# Fitting a minibinder to a helical face of a nucleoside deaminase

The surface this binder comes to cover is mostly helix: two stretches, far apart in sequence, in which alanines and leucines sit among charged and polar side chains. It belongs to a nucleoside deaminase from Gammaproteobacteria, and the sequence used may be just one domain of the protein.

Target: MQQPEQIQFSLPPWLSPFLAQQPSYLTTLEERMALVLEACAENIAHQSGGPFAAALFDQHSGELLSLGVNRVPTERLSPLHAEVVAIMLAERQLWGVSPRPSLQIVCSSEPCAMCLGAMSWAGITSLVTAASGADVEAIGFDEGDKPTTWQQKLQQRGVEVITGVAQQRAVLLLQQYQRSGGVIYNGG

Starting binder, 63 residues: GKLANMSEDELHDYFYNYFDGIDEDDLEVYIEGDKVYLEFKDDDYIFIYDYDNNFLSLKYAKR

Folding the sequences together gives this model.
């Protein structure tokens, strides 16, 4: 059997111009989430993936380190959730840095079970979400096998968890995706 | 659907039912040119719908 020596995927063409319009630093959680939700909206509008976006920030300075969007249906790679993409875009530059910066991930929705695991290995110390797991499941997505105590487990590990930031806006975007006939990819 | 033939009142009913969990009085819908604008009370962000040949397309943007 032969397989390629490299694995590649692309970010949507709209992402670079979008980022060029953003400030390098965003100080409030509302501003950080607004950027993420705007990217989510662009991903829906361009049909460039599922209705999810995530960004990594330096928690304290507010420096934008990376922005990821869901690429699962468009790249046909099931691990390419927004959170995983955001981590991959930033992580190589952060590898081996000491002291490690406080990394905040800002997600348009509660992370699925896979993404919680990815965040742990990436050393994420702050998680901010807009839509809840229930909001995501309401439009047909499966959050995977997560314990109901997932927030407490993160907090016990010293991870800050803040939920519900701009939740209504995020829910409206999820509903837009569902109503426009967006692909529901579960377990794929 | 065919939203291009709807009045503002018909579009309001359509989008009110398009989104779950909103208050009817919190949604304003109006037509300007070839676009439909959806505004939610106390929200700086709006949805803009362009009429398109084959599908509904909404963009979420800051006012």
């Amino acid at each position: 059997m032969q397989q390629p020596e490299q694995i590649q995927f692309s970010l949507p063409p709209w992402l670079s111009p979008f980022l060029a319009q953003q400030p390098s630093y965003l100080t409030t959680l509302e501003e950080r989430m607004a950027l993420v939700l705007e990217a989510c909206a662009e991903n829906i509008a361009h049909q460039s993936g599922g209705p999810f976006a995530a960004a990594l920030f330096d928690q304290h300075s507010g420096e934008l380190l990376s922005l990821g969007v869901n690429r699962v249906p468009t790249e046909r790679l099931s691990p390419l959730h927004a959170e995983v993409v955001a981590i991959m875009l930033a992580e190589r530059q952060l590898w081996g840095v000491s002291p490690r910066p406080s990394l905040q991930i800002v997600c348009s929705s509660e992370p699925c079970a896979m993404c919680l695991g990815a965040m742990s290995w990436a050393g994420i110390t702050s998680l901010v979400t807009a839509a809840s797991g229930a909001d995501v499941e309401a439009i047909g997505f499966d959050e995977g096998d997560k314990p109901t105590t997932w927030q407490q487990k993160l907090q016990q590990r010293g991870v800050e968890v803040i939920t519900g930031v701009a939740q209504q806006r995020a829910v409206l975007l999820l509903q837009q995706y569902q109503r426009s006939g967006g692909v529901i990819y579960n377990g794929g | 659907g065919k939203l291009a033939n709807m009045s503002e009142d018909e579009l309001h009913d359509y989008f009110y039912n398009y989104f779950d969990g909103i208050d009817e009085d919190d949604l304003e819908v109006y037509i300007e040119g070839d676009k439909v604008y959806l505004e939610f009370k106390d929200d700086d962000y709006i949805f803009i719908y362009d009429y398109d040949n084959n599908f509904l397309s909404l963009k979420y943007a800051k006012r």

On the target, one stretch runs from E30 to A45 and the other from A166 to R179. Every structure and outcome here comes from computation, and no affinity has been measured. In each round a script changes the best design so far, which I call the parent. Changes always refer to binder residues.

## Round 1: D43E

D43 sits in a binder loop, with no contacts we can trust because the starting design cannot be placed reliably on the target. Next to the parent, the D43E variant is predicted to bind about equally well. The longer acid leaves the placement just as uncertain, and the parent stays.

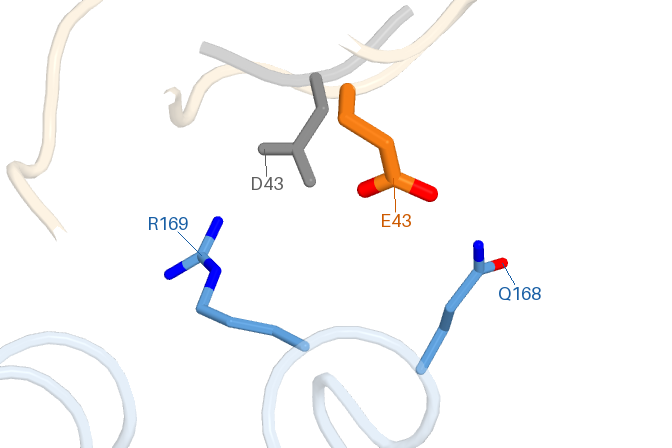
D43E near target Q168 and R169, with the old side chain gray, the new one orange and target residues blue, as in all the close-ups. Dashes in these pictures mark polar contacts in a single prediction; the text goes by what most predictions agree on, which may be fewer bonds.

## Round 2: N17D, F19V, K59R

N17 is in the binder's first helix, F19 in the following loop and K59 on strand 4, all without known partners. With these changes in place, predicted binding is weaker than the parent's. The variant adds an acid, loses a ring and swaps one base for another, but without a credible complex I cannot say which matters. None is kept.

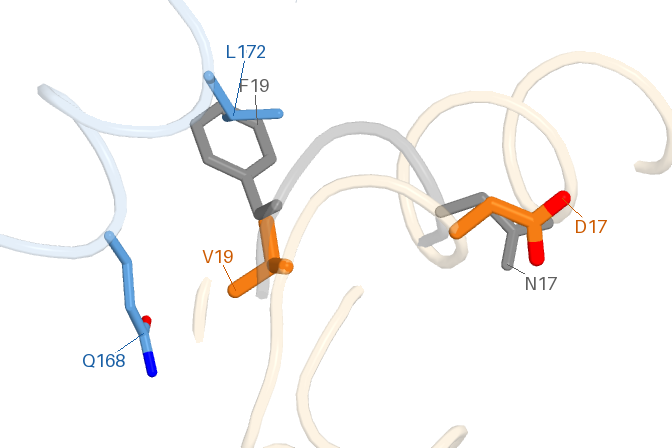
F19V and N17D with target Q168 and L172, the old binder laid onto the new pose.

## Round 3: F40V, F47V, L56A

These changes shrink hydrophobic side chains on binder strands 2, 3 and 4, whose contacts are still undefined. Predicted affinity worsens, and the set is dropped. The docking remains unresolved. Removing this much nonpolar bulk could cost either binding surface or support for the fold.

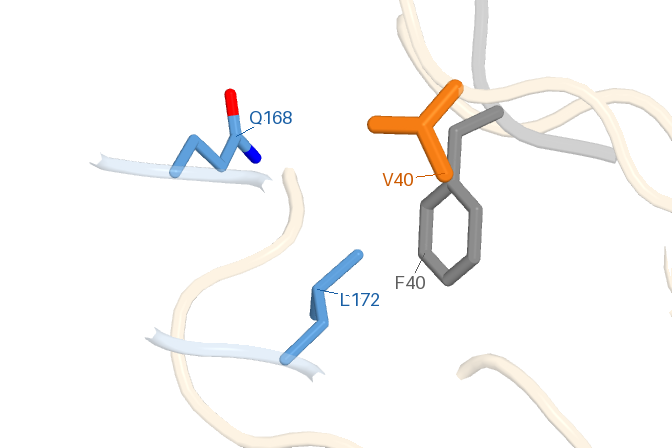
F40V with target Q168 and L172.

## Round 4: F19L, F40G, D43N

Here loop residue F19 and strand residue F40 lose their rings, and loop residue D43 its charge; none has an established partner. The predicted consequence for complex formation is a loss, so the parent stands. Glycine is generally poor in a strand, but no dependable pose emerges to single it out.

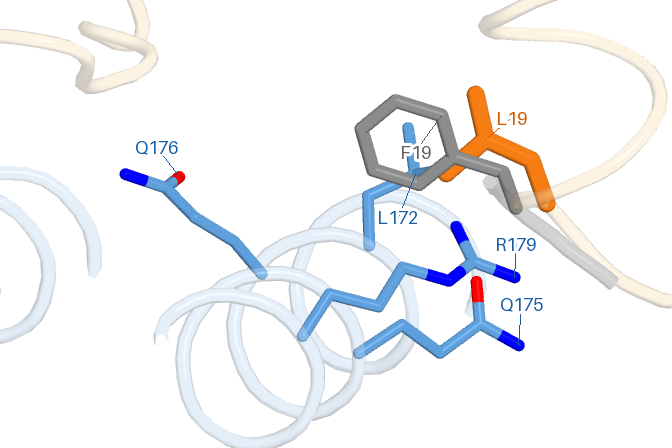
F19L with target L172, Q175, Q176 and R179.

## Round 5: Y18H, F40N, F47Y

Y18 in the first helix and F40 and F47 in the sheet, again with no assignable contacts, all become more polar. Following these changes, predicted binding is essentially unaltered.

We do get a look at an interface, though. The binder's H18 hydrogen-bonds through its backbone to target R179, while Y47 lies against target L172 and hydrogen-bonds to the backbone of R169. N40 finds no lasting partner. These contacts bring no net advantage, and the starting design remains the parent.

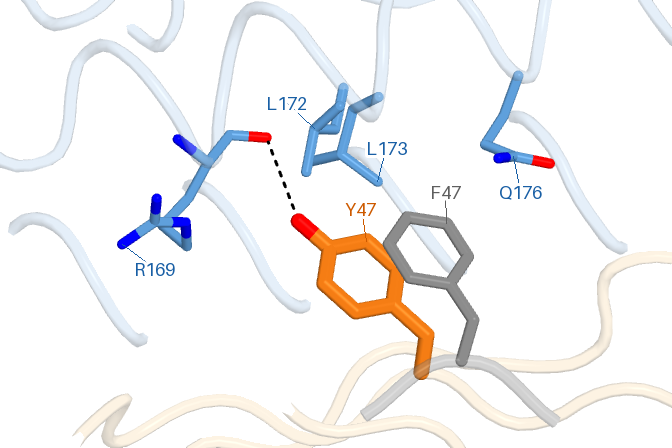
F47Y with target R169, L172, L173 and Q176.

## Round 6: D20H

D20 lies in the loop after the binder's first helix, its contacts unknown in this parent. The D20H variant is predicted to bind less well than the parent and is set aside. An imidazole replaces a small acid, but the complex is too uncertain to explain the loss.

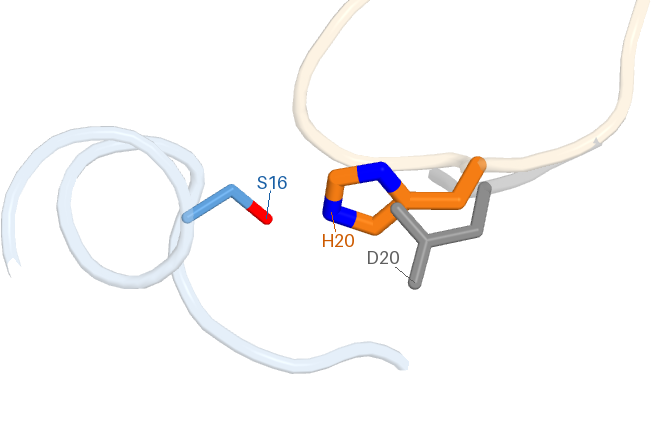
D20H with target S16, the old binder laid onto the new pose.

## Round 7: Y16V, E32K, E39Y

Y16 is on the binder's first helix, E32 on strand 1 and E39 on strand 2, and none has a defined contact. With all three replaced, predicted binding is stronger, and this variant becomes the parent.

It can now be placed on the target, yet none of the new side chains touches the target consistently. The effect is presumably indirect. Removing two acids and adding a lysine makes a very acidic binder less so, and tyrosine suits a strand, but no change can be credited individually.

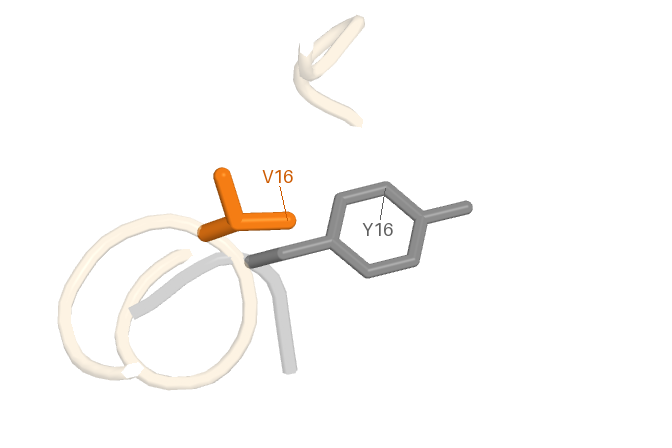
Y16V, with no target residue close enough to be drawn.

## Round 8: D20W

In the new parent, binder loop residue D20 forms a salt bridge with target R179 and a backbone hydrogen bond to Q175. With tryptophan there, predicted affinity worsens, and the change is discarded. The pose becomes unreliable again. The charge is gone, but size may be the trouble: this and histidine both put a ring in a loop that runs close to the target helix.

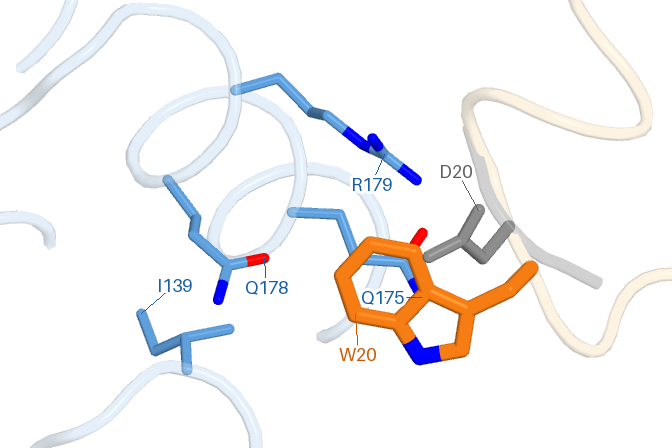
D20W with target I139, Q175, Q178 and R179.

## Round 9: Y18F, F19H, K59L

The binder's Y18 rests against target Q176 and R179, hydrogen-bonding to the backbone of Q176 and, through its own backbone, to R179. F19 covers target L172, and K59 only grazes E38. The predicted consequence of changing all three is a large loss, so they go no further.

No convincing complex survives. Removing the tyrosine hydroxyl and putting a polar ring against a leucine are both plausible causes, and the round does not separate them from K59L.

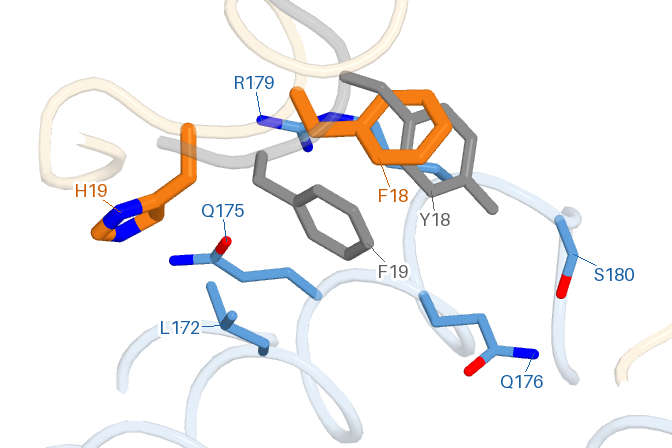
Y18F and F19H with target L172, Q175, Q176, R179 and S180, the variant laid onto the earlier design's pose.

## Round 10: K62P

K62, in the binder's tail just past strand 4, has no persistent contact with the target. Following K62P, predicted binding is greatly enhanced, and the proline is carried forward. It makes no regular contact either, so the contacts do not explain the gain. Proline restricts the backbone and might steady the end of the strand that carries Y60.

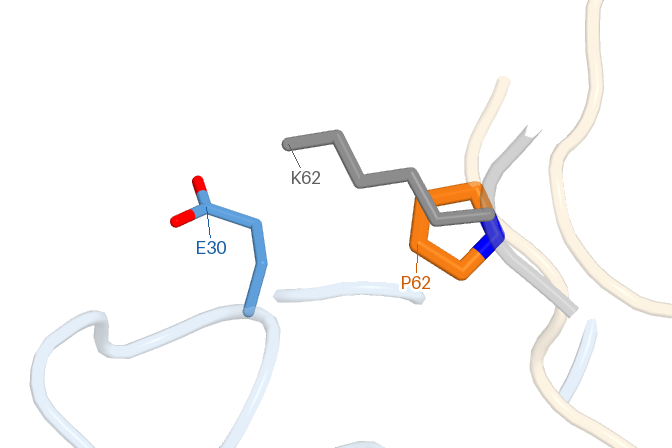
K62P with target E30.

## Round 11: Y60F

Y60, on binder strand 4, sits against target A34 and makes a backbone hydrogen bond to E38. Next to the parent, the Y60F variant is predicted to bind far worse, and tyrosine stays.

F60 still touches A34 and leans on E38, but the backbone hydrogen bond is gone. The binder's Y45 gains a hydrogen bond to target Q168 and contact with L172, while F40 and D43 both let go of R169, salt bridge included. I infer that losing the hydroxyl shifts how the sheet is seated, although no direct partner for that hydroxyl is evident.

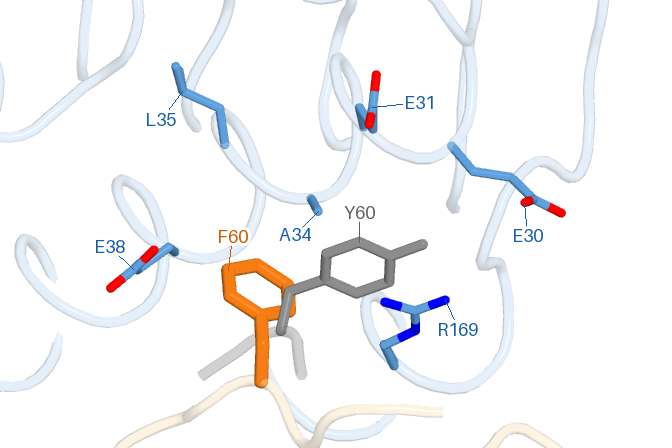
Y60F with target E30, E31, A34, L35, E38 and R169.

## Round 12: D20I, S57T, Y60E

Binder D20 engages target Q175 and R179, S57 on strand 4 brushes A41 and E42, and Y60 meets A34 and E38. With these changes in place, predicted binding is much weaker, and the parent is retained. The variant has no trustworthy pose. Y60E is a natural suspect, since it trades a ring for an acid beside target E38, but the other changes could contribute.

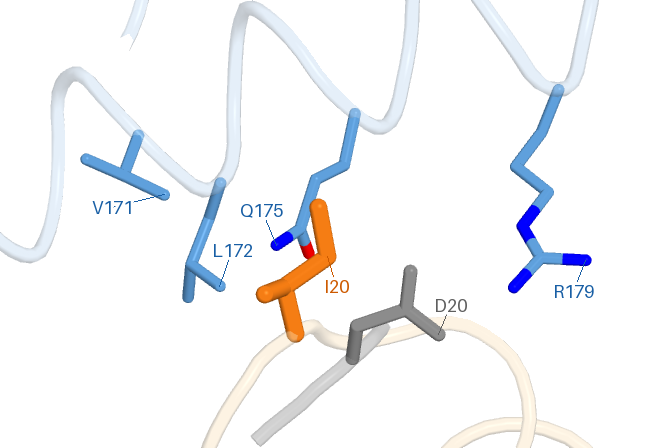
D20I with target V171, L172, Q175 and R179, the variant laid onto the earlier design's pose.

## Round 13: Y18W, F40M, D43N

The binder's Y18 lies along target Q176 and R179, with a backbone hydrogen bond to the latter. F40 contacts target R169 and L172, and D43 lies against R169 and forms a salt bridge with it. Predicted affinity worsens sharply, and all three changes are dropped. The binder can no longer be placed with confidence, perhaps because its contacts with both arginines are disturbed at once.

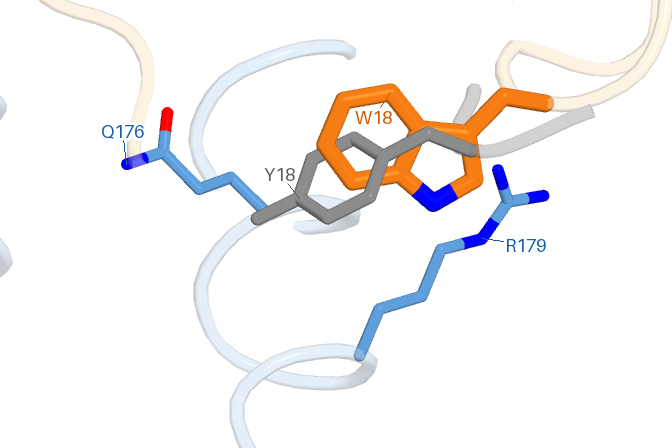
Y18W with target Q176 and R179.

## Round 14: D20T

Binder D20 still has its salt bridge to target R179 and its backbone hydrogen bond to Q175. The predicted consequence of threonine here is a gain, giving us a new parent.

T20 keeps the backbone bond and gives up the salt bridge. The binder's Y18 and Y49 now hydrogen-bond to target Q176, and F19 reaches Q175, while F55 leaves target H46 and L56 loses its contacts with Q176. So the charge at position 20 is dispensable. A small polar residue seems to let the neighbors settle better, which also fits the poorer showing of histidine, tryptophan and, less conclusively, isoleucine.

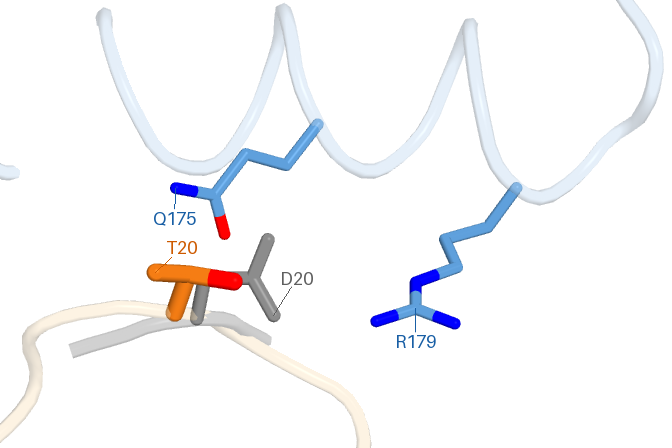
D20T with target Q175 and R179.

## Round 15: D43E

This change returns in a parent where binder loop residue D43 lies against target R169 and pairs with its charge. Following D43E, predicted binding is greatly reduced, so aspartate stays.

E43 makes the same kinds of contact, which leaves the loss unexplained; the extra methylene may make the geometry less favorable. The indifference in round 1 probably reflects a parent with no settled interface to disturb.

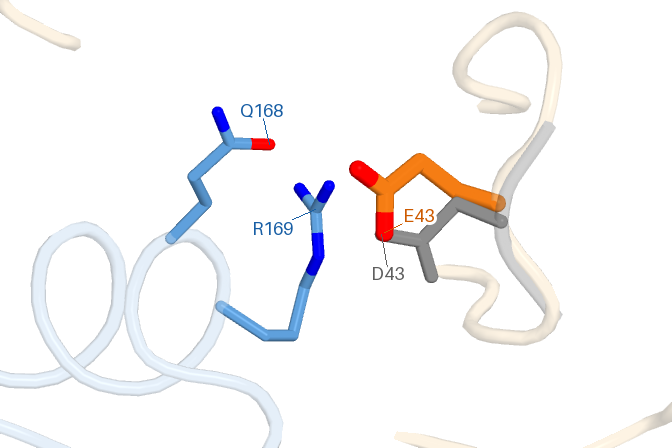
D43E with target Q168 and R169.

## Round 16: Y45Q

Y45, on binder strand 3, spans both target stretches, touching A34, L37, A166 and R169. Next to the parent, the Y45Q variant is predicted to bind far worse and is not kept.

Q45 reaches only R169, and the binder's L58 also loses touch with target L37. Alanines leave room for a broad ring, and a flexible, polar glutamine probably cannot fill that nonpolar space.

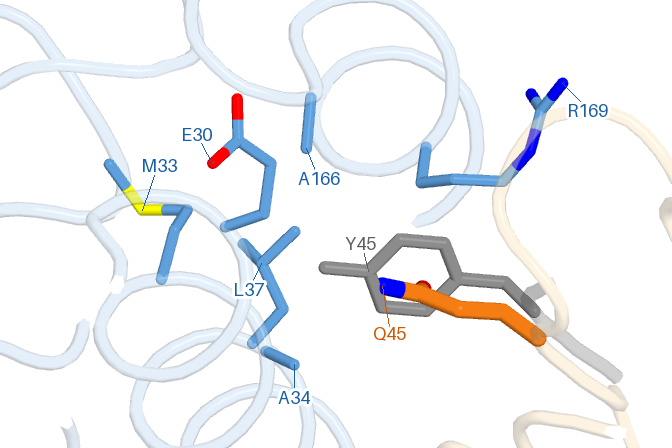
Y45Q with target E30, M33, A34, L37, A166 and R169.

## Round 17: L58F

L58, on binder strand 4, contacts target L37 and L173. With phenylalanine in its place, predicted binding is stronger, and the change joins the parent.

F58 keeps both leucines and extends to target E38, A41 and R169. Elsewhere, binder D26 gains a salt bridge with R169, while F55 loses contact with L173. The larger ring appears to fill the space between the helices more completely.

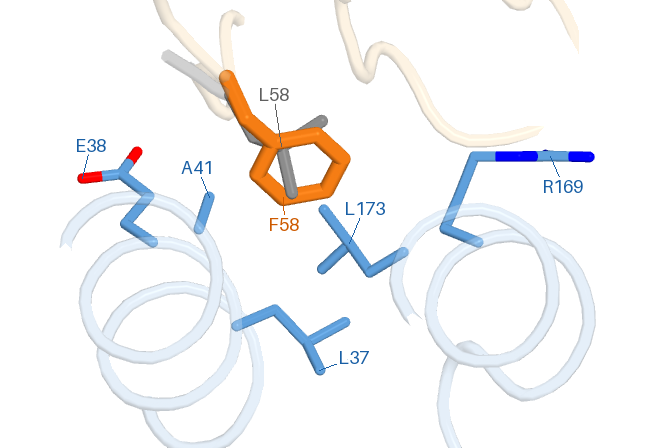
L58F with target L37, E38, A41, R169 and L173.

## Round 18: L56E

L56, also on binder strand 4, now makes only glancing contact with target A45. With glutamate there, predicted affinity is about maintained, and the parent is unchanged. E56 is just as peripheral, which probably explains why a charge is tolerated.

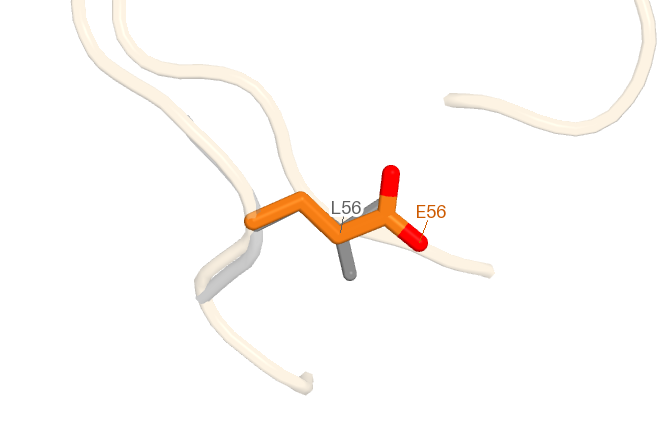
L56E, with no target residue close enough to be drawn.

## What this target wants from a binder

The best design is the one from round 17, carrying Y16V, D20T, E32K, E39Y, L58F and K62P. It is predicted to bind far better than the start, with a confidently modelled interface.

Final binder: GKLANMSEDELHDYFVNYFTGIDEDDLEVYIKGDKVYLYFKDDDYIFIYDYDNNFLSFKYAPR

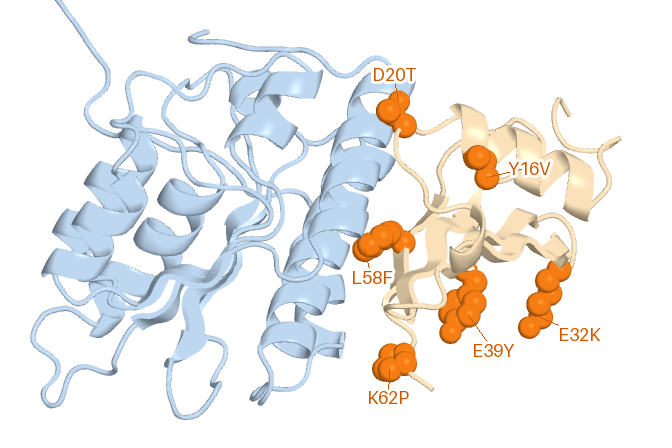
The whole final complex, with the target pale blue, the binder pale orange and side chains that differ from the start as orange spheres.

The predictions favor aromatic rings over the target's alanines and leucines. The binder's Y45 and F58 bridge the two helical stretches, and Y60 covers target A34, where it needs its hydroxyl. Binder F19, I22, F40 and F47 gather around target L172, and F55 covers A41, I44 and A45, though none of these was tested alone.

At the polar edges, the models favor a short acid at binder position 43 facing target R169, which D26 also pairs with. They favor a small polar threonine at position 20, whose backbone bonds to target Q175, and the final design has Y18 and Y49 hydrogen-bonding to Q176. Proline at 62 and the combination of V16, K32 and Y39 help predicted binding without steady contacts of their own, while position 56 tolerates an acid.

The predictions argue against bulky rings at binder position 20, glutamine in place of the ring at 45, and even the conservative-looking Y60F and D43E. Salt bridges alone are a poor guide on this surface: one design gives one up and improves in the models, while another keeps one and falls far behind.